Interviewer: What chemical problem does this site on the polar-differentiation response regulator DivK pose?

Designer: It is a mostly helical surface where hydrophobic side chains lie among charged ones. A binder has to cover the greasy parts without burying charges that have no partner.

Interviewer: The target sequence is: MVLDILIAEDEPAILESLEFILQRKGWSVAAVHDGEAALEALVRLQPRLLLLDIMLPRKNGMDVLKTIRAQPDLYQANVLVLTARGQRYDRKMASDLNADGFITKPYSNSEVIAEVSRLLSTPQIVAS

The starting design, an 81-residue minibinder, is: PPDKFLVIRLELEKPSAGKEAVLKLNINKVSPDEAFLYFGELFSKNLGNGIKEVKIDIPDEDKEEFSKLFDFADYMLKKYQ

What are the comparisons based on?

Designer: Every binding verdict is computed from a predicted structure, and nothing is measured.

Interviewer: The first trial is Phe36Asn + Glu41Asp, in the binder's first helix. Does it bind less well than the start?

Designer: The start has no reliable placement on DivK, so its contacts are unknown. Yes, the variant is predicted to bind less well. It has no reliable placement either, so contacts offer no explanation. The start remains the current lead.

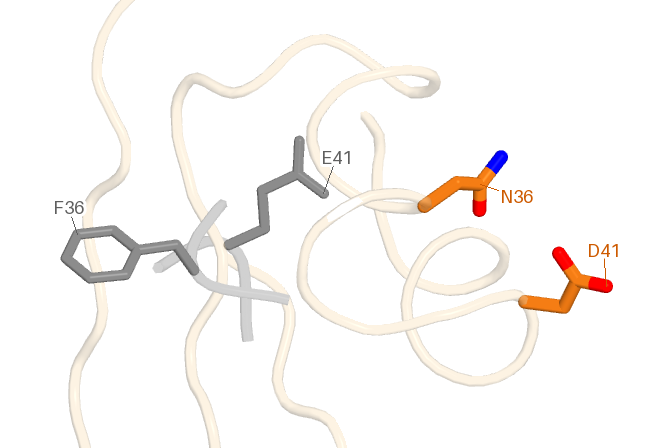
Phe36Asn + Glu41Asp, with no target residue near enough to draw; close-ups show old side chains gray, new ones orange and target residues blue. Here and below, any dashes link polar atoms that lie close in one sampled model; the discussion ignores those that don't recur across predictions.

Interviewer: Is Tyr80Phe, in the second helix, a favourable swap?

Designer: No, it is predicted to be unfavourable. It removes only a hydroxyl, but with neither design docking convincingly, that group's role is unclear.

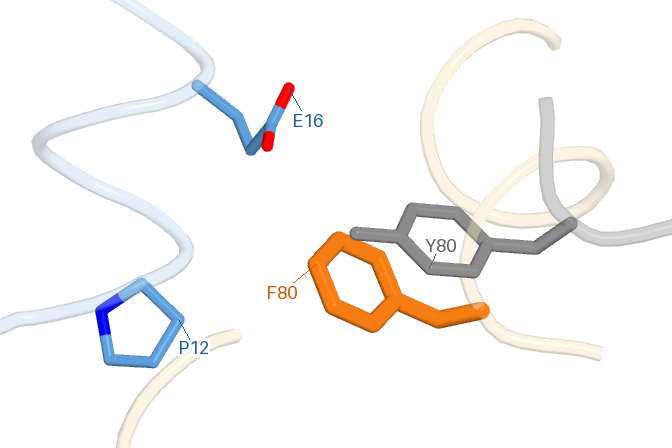
Tyr80Phe beside target Pro12 and Glu16.

Interviewer: Might Asp33Leu, in the first helix, be expected to bind more poorly?

Designer: Yes, poorer binding is expected. A carboxylate gives way to a hydrophobic group, and the binder's position stays too uncertain to supply a reason.

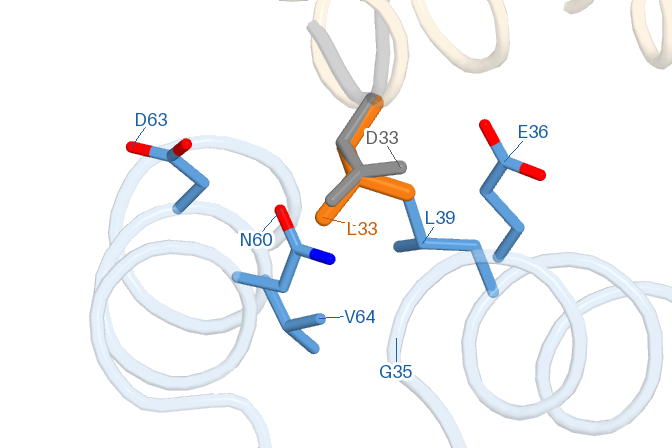
Asp33Leu, with the old binder overlaid on the new pose near target Glu36, Leu39 and Asp63.

Interviewer: Does Ser44Arg + Met76Ile, one swap in each helix, retain, exceed or fall short of the current lead's binding?

Designer: It falls short in the prediction. No dependable interface emerges, and the effects of the added charge and the branched side chain cannot be separated.

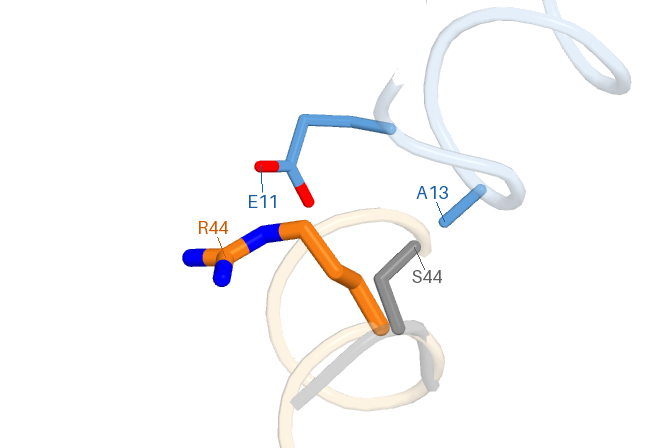
Ser44Arg, overlaid near target Glu11 and Ala13.

Interviewer: How should Phe36Met + Val54Thr, in the first helix and third strand, be ranked?

Designer: Below the current lead in predicted binding. The docking is again unresolved, and this trial alone cannot say which swap is responsible.

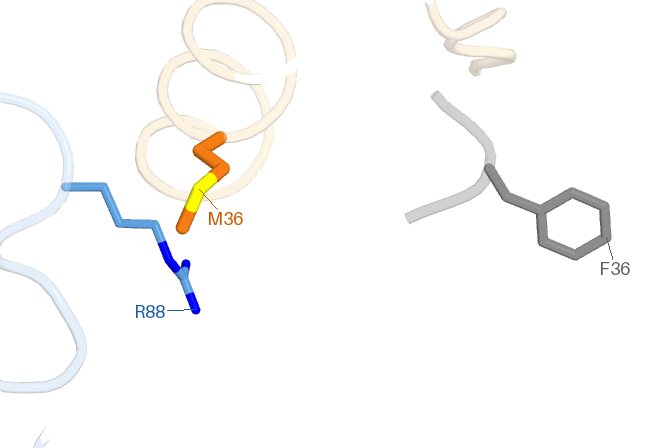
Phe36Met from the paired swap, overlaid near target Arg88.

Interviewer: Would Phe36Met alone tighten or loosen the grip?

Designer: It is predicted to tighten it greatly, and becomes the current lead. The binder now takes a well-defined position, with Met36 against target Phe20. Flexible methionine may fit where a rigid ring or a short, polar asparagine cannot, though asparagine appears only in a pair. The comparison also shows that Val54Thr harms the previous variant, perhaps by disturbing the binder's fold.

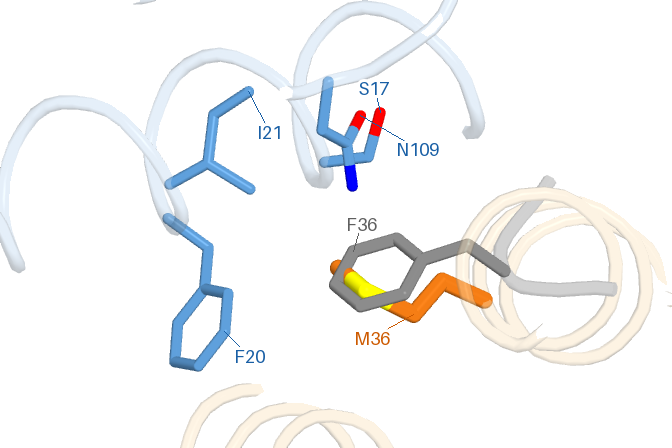
Phe36Met among target Ser17, Phe20, Ile21 and Asn109.

Interviewer: Lys79, in the second helix, lies against target Glu16 and forms salt bridges with it and Glu19. Does Lys79Met bind less well?

Designer: Yes, far less well by prediction, and the defined docking is lost. Methionine has a similar reach but no charge, so the two glutamates probably need a positive partner.

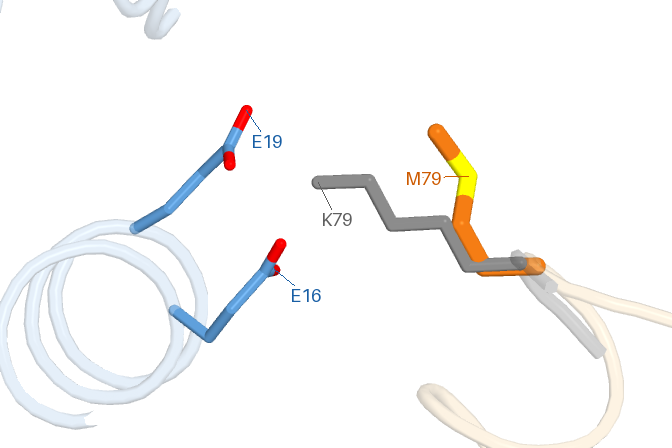
Lys79Met, overlaid on the earlier pose beside target Glu16 and Glu19.

Interviewer: Tyr80 rests on target Glu16 and hydrogen-bonds to it. Is Tyr80Asn favourable?

Designer: No, it is computed to be unfavourable. Asn80 keeps no consistent contact with DivK. It can donate a hydrogen bond, but is probably too short to deliver one here. The earlier phenylalanine result also fits a need for tyrosine's hydroxyl.

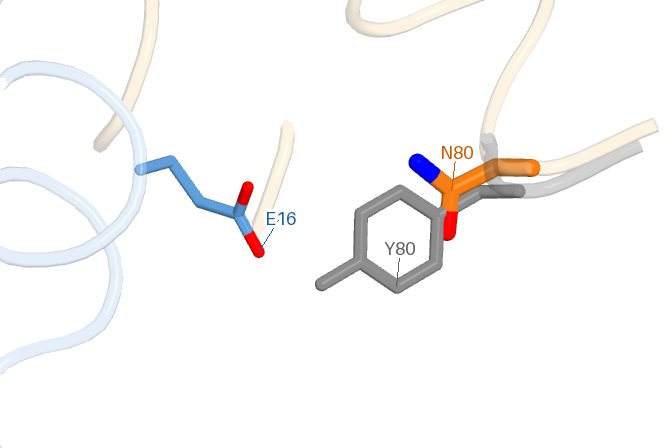
Tyr80Asn beside target Glu16.

Interviewer: In the second helix, Tyr75 touches target Phe20 and Met76 touches target Glu16. Might Tyr75Ser + Met76Asn bind more poorly?

Designer: Yes, much poorer binding is expected, and the binder no longer settles in a clear position. Two smaller, polar side chains likely remove too much packing surface, though either could account for most of the loss.

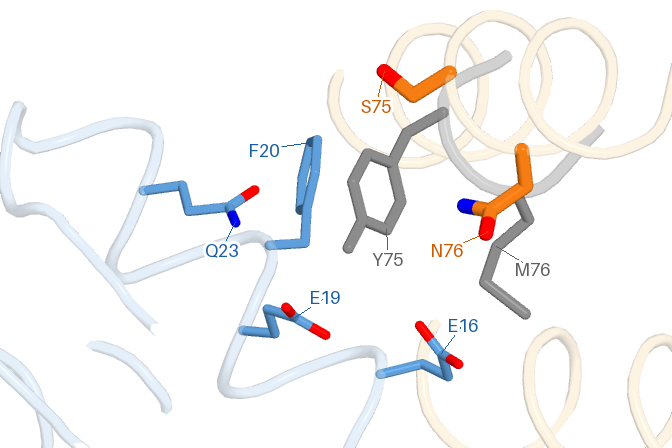
Tyr75Ser + Met76Asn, overlaid on the earlier pose near target Glu16, Glu19, Phe20 and Gln23.

Interviewer: Leu37, in the first helix, meets target Ile14, while Phe72, in the second, spans target Glu16, Ser17 and Phe20. Does Leu37Val + Phe72Met retain the current lead's binding?

Designer: It falls far short in the prediction, with no trustworthy docking. Both replacements are hydrophobic, which suggests that size and shape matter at one or both positions.

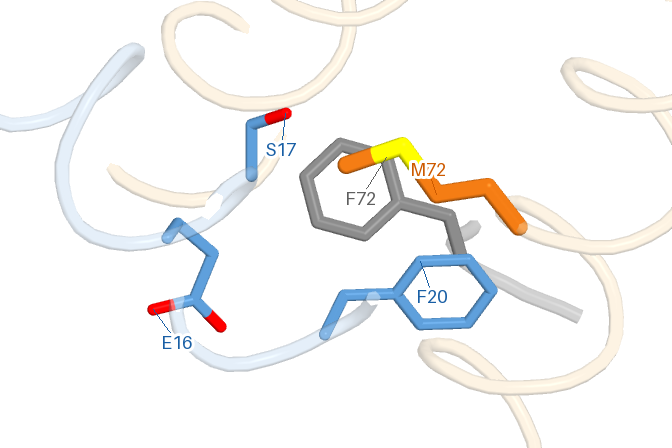
Phe72Met beside target Glu16, Ser17 and Phe20.

Interviewer: Phe72Asp + Tyr80His changes that same phenylalanine and the tyrosine bonded to target Glu16. Where does it rank?

Designer: Far below the current lead in modelled binding, and its placement is uncertain. Aspartate would put a negative charge near target Glu16 while uncovering Phe20. That is a plausible cause, but the histidine may contribute.

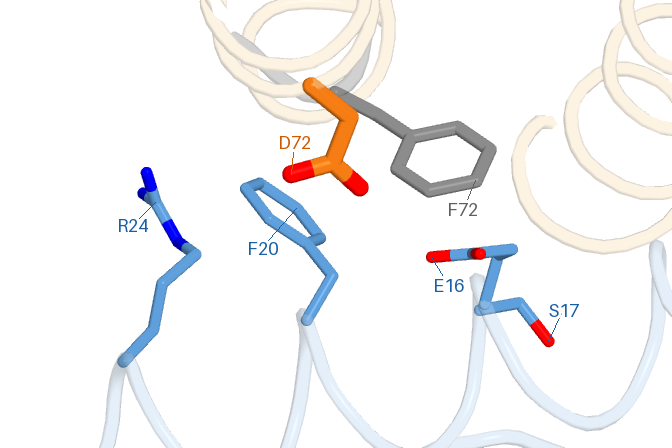
Phe72Asp, overlaid on the earlier pose near target Glu16, Ser17, Phe20 and Arg24.

Interviewer: Back at the lysine bridging target Glu16 and Glu19, would Lys79Arg tighten or loosen the grip?

Designer: It is predicted to loosen it sharply. Yet Arg79 keeps both salt bridges and still lies against Glu16, so the contacts do not explain the loss. Together with the methionine result, this suggests that lysine's shape matters as well as its charge.

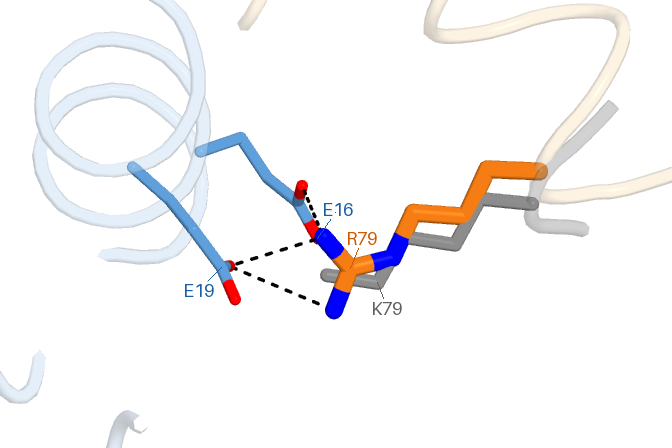
Lys79Arg beside target Glu16 and Glu19.

Interviewer: Ser44 only grazes target Pro12 and Ala13, and Val54 has no lasting target contact. Does Ser44Leu + Val54Ile bind less well?

Designer: No, it is predicted to bind better, and both swaps join the current lead. Leu44 now sits against Pro12 and Ala13, a nonpolar patch that should suit it. Ile54 stays off the interface but might help the fold, so neither swap gets sole credit.

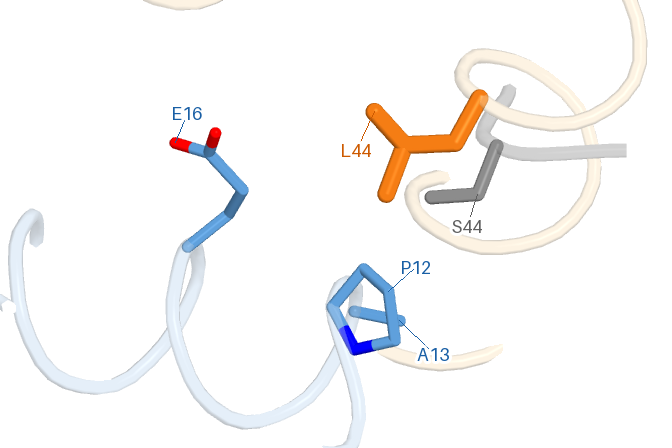
Ser44Leu beside target Pro12, Ala13 and Glu16.

Interviewer: Lys68, in the second helix, just brushes target Phe20. Is Lys68Glu favourable?

Designer: Yes, it is predicted to be favourable, and it is carried forward. Glu68 makes fuller contact with Phe20. Reversing the charge may also relieve repulsion from nearby target Arg24, although this model shows no salt bridge between them.

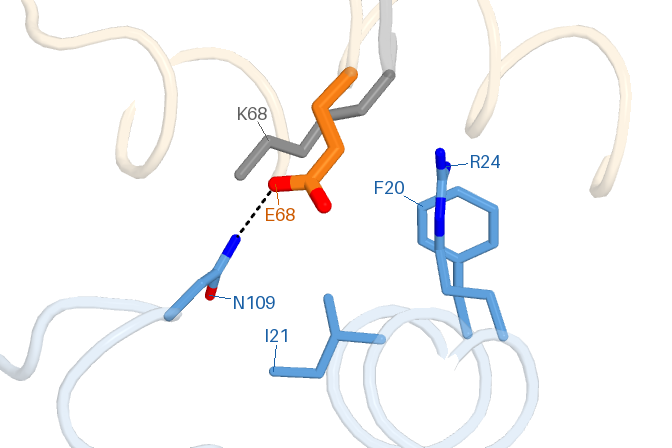
Lys68Glu among target Phe20, Ile21, Arg24 and Asn109.

Interviewer: The binder's Ala17 is in a loop, with no regular target contact. Might Ala17Glu bind more poorly?

Designer: No, predicted binding is similar. The glutamate also stays clear of DivK, which probably explains the indifference. The current lead is unchanged.

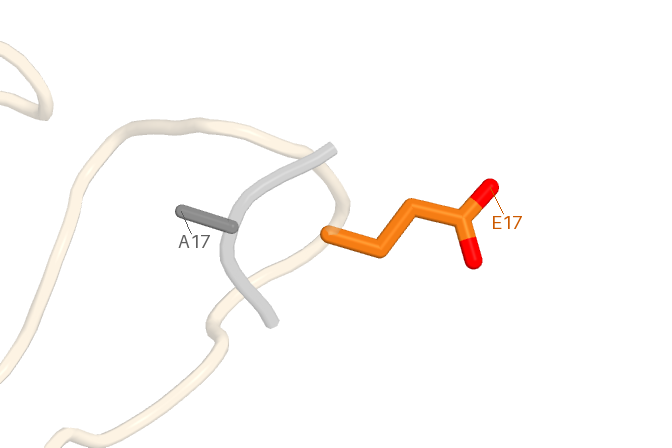
Ala17Glu in overlay, with no target residue close enough to draw.

Interviewer: Val7, in the first strand, is off the interface, and Met36 touches target Phe20. Does Val7Thr + Met36Gln retain, exceed or fall short of the current lead's binding?

Designer: It retains it in the prediction, but is not adopted. Thr7 remains off the interface, while Gln36 hydrogen-bonds to target Ser17 and Asn109. Those bonds may offset the lost packing. Glutamine and methionine are both flexible and longer than asparagine, so shape may count more than polarity here.

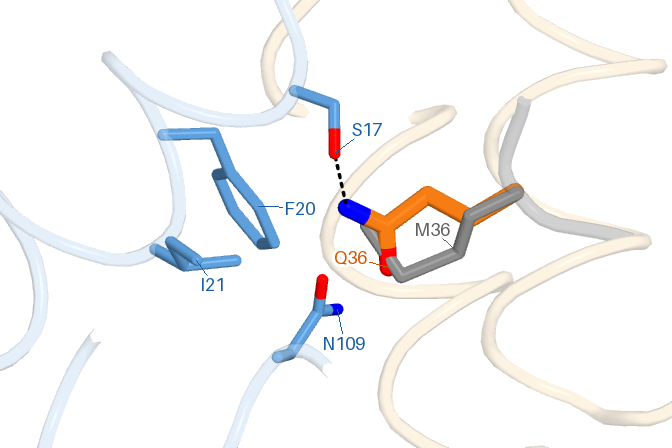
Met36Gln among target Ser17, Phe20, Ile21 and Asn109.

Interviewer: In the first helix, Gly40 skims target Ala13, and Leu44 covers target Pro12 and Ala13. How does Gly40Pro + Leu44Lys rank?

Designer: Below the current lead in predicted binding. Pro40 contacts target Ala13 and Glu16, Lys44 forms a salt bridge with Glu16, and Glu68 gains one with target Arg24. Despite these additions, proline may strain the helix, or losing leucine's packing may cost more than the bridges return.

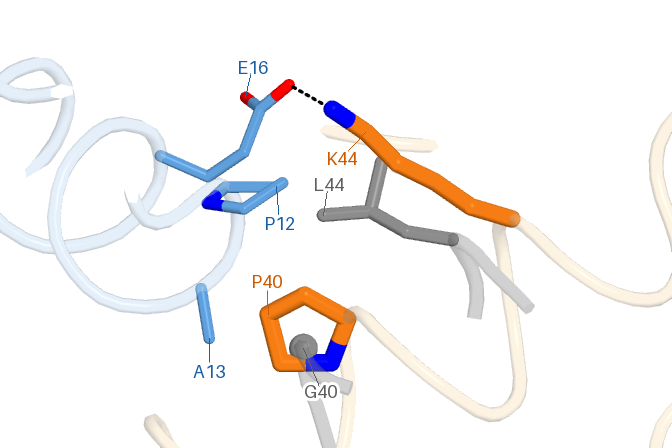
Gly40Pro + Leu44Lys beside target Pro12, Ala13 and Glu16.

Interviewer: Tyr75 leans on target Phe20. Would Tyr75Gln tighten or loosen the grip?

Designer: Loosen it, according to the prediction. Gln75 still reaches Phe20, and Glu68 again pairs with target Arg24. An amide is probably a poorer partner for Phe20 than an aromatic ring, which also fits the earlier variant containing Ser75.

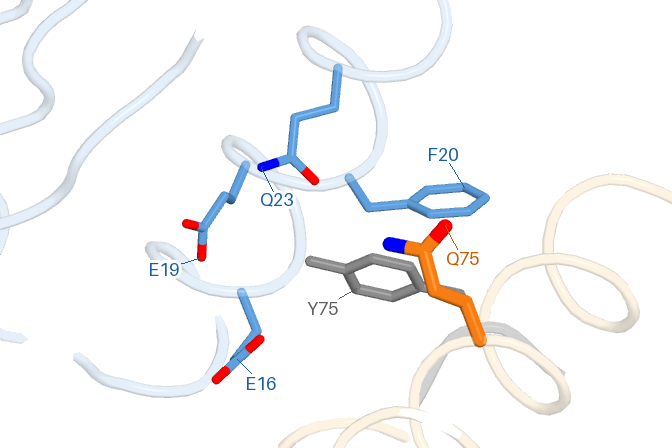
Tyr75Gln among target Glu16, Glu19, Phe20 and Gln23.

Interviewer: Asn49, in the first helix, makes no persistent target contact. Does Asn49Ser bind less well?

Designer: No, it is expected to bind about as well, and the current lead stands. Ser49 is likewise uninvolved. The bridge from Glu68 to target Arg24 appears here too, so it seems to be no sign of improvement in itself.

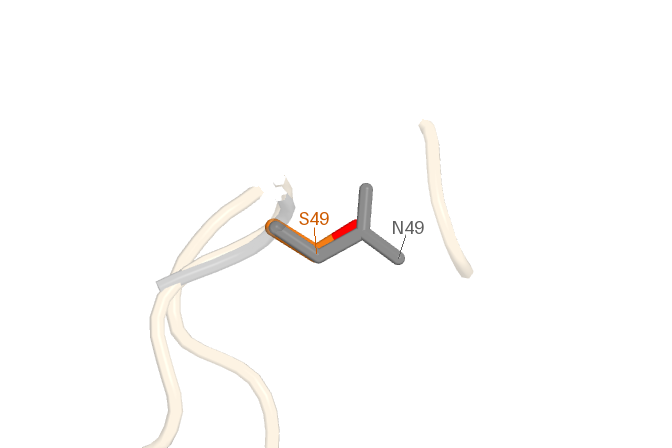
Asn49Ser, with no target residue near enough to show.

Interviewer: Which design is best overall?

Designer: The one carrying Phe36Met + Ser44Leu + Val54Ile + Lys68Glu. It has a confidently modelled interface and is predicted to bind far better than the start. Its sequence is: PPDKFLVIRLELEKPSAGKEAVLKLNINKVSPDEAMLYFGELFLKNLGNGIKEIKIDIPDEDKEEFSELFDFADYMLKKYQ

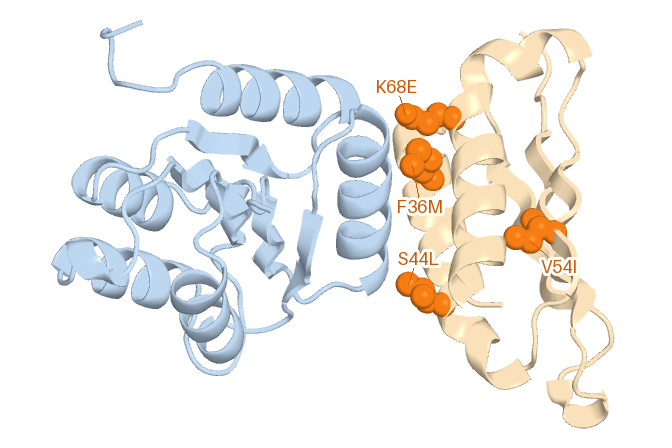
The final complex, with the target pale blue, the binder pale orange and side chains that differ from the start as orange spheres.

Interviewer: What does this target want from a binder?

Designer: The predictions favour two helices that surround target Phe20 and answer the charges beside it. Around that ring, they prefer aromatic Phe72 and Tyr75, glutamate over lysine at 68, and flexible methionine or glutamine at 36. Leu37 covers target Ile14, and Leu44 covers target Pro12 and Ala13, though the evidence for positions 37, 44 and 72 comes from paired swaps.

On the acidic side, they favour Lys79 bridging target Glu16 and Glu19, with Tyr80 hydrogen-bonded to Glu16 and Met76 resting against it. The final model also has Asp33 hydrogen-bonded to target Asn109, and Asp71, which no trial varies, paired with target Arg24.

The predictions argue against phenylalanine at 36, threonine at 54, shrinking the aromatic contacts and, less certainly, proline in the first helix. They also caution against assuming that similar residues are interchangeable: at 79, even arginine is predicted to bind far worse than lysine.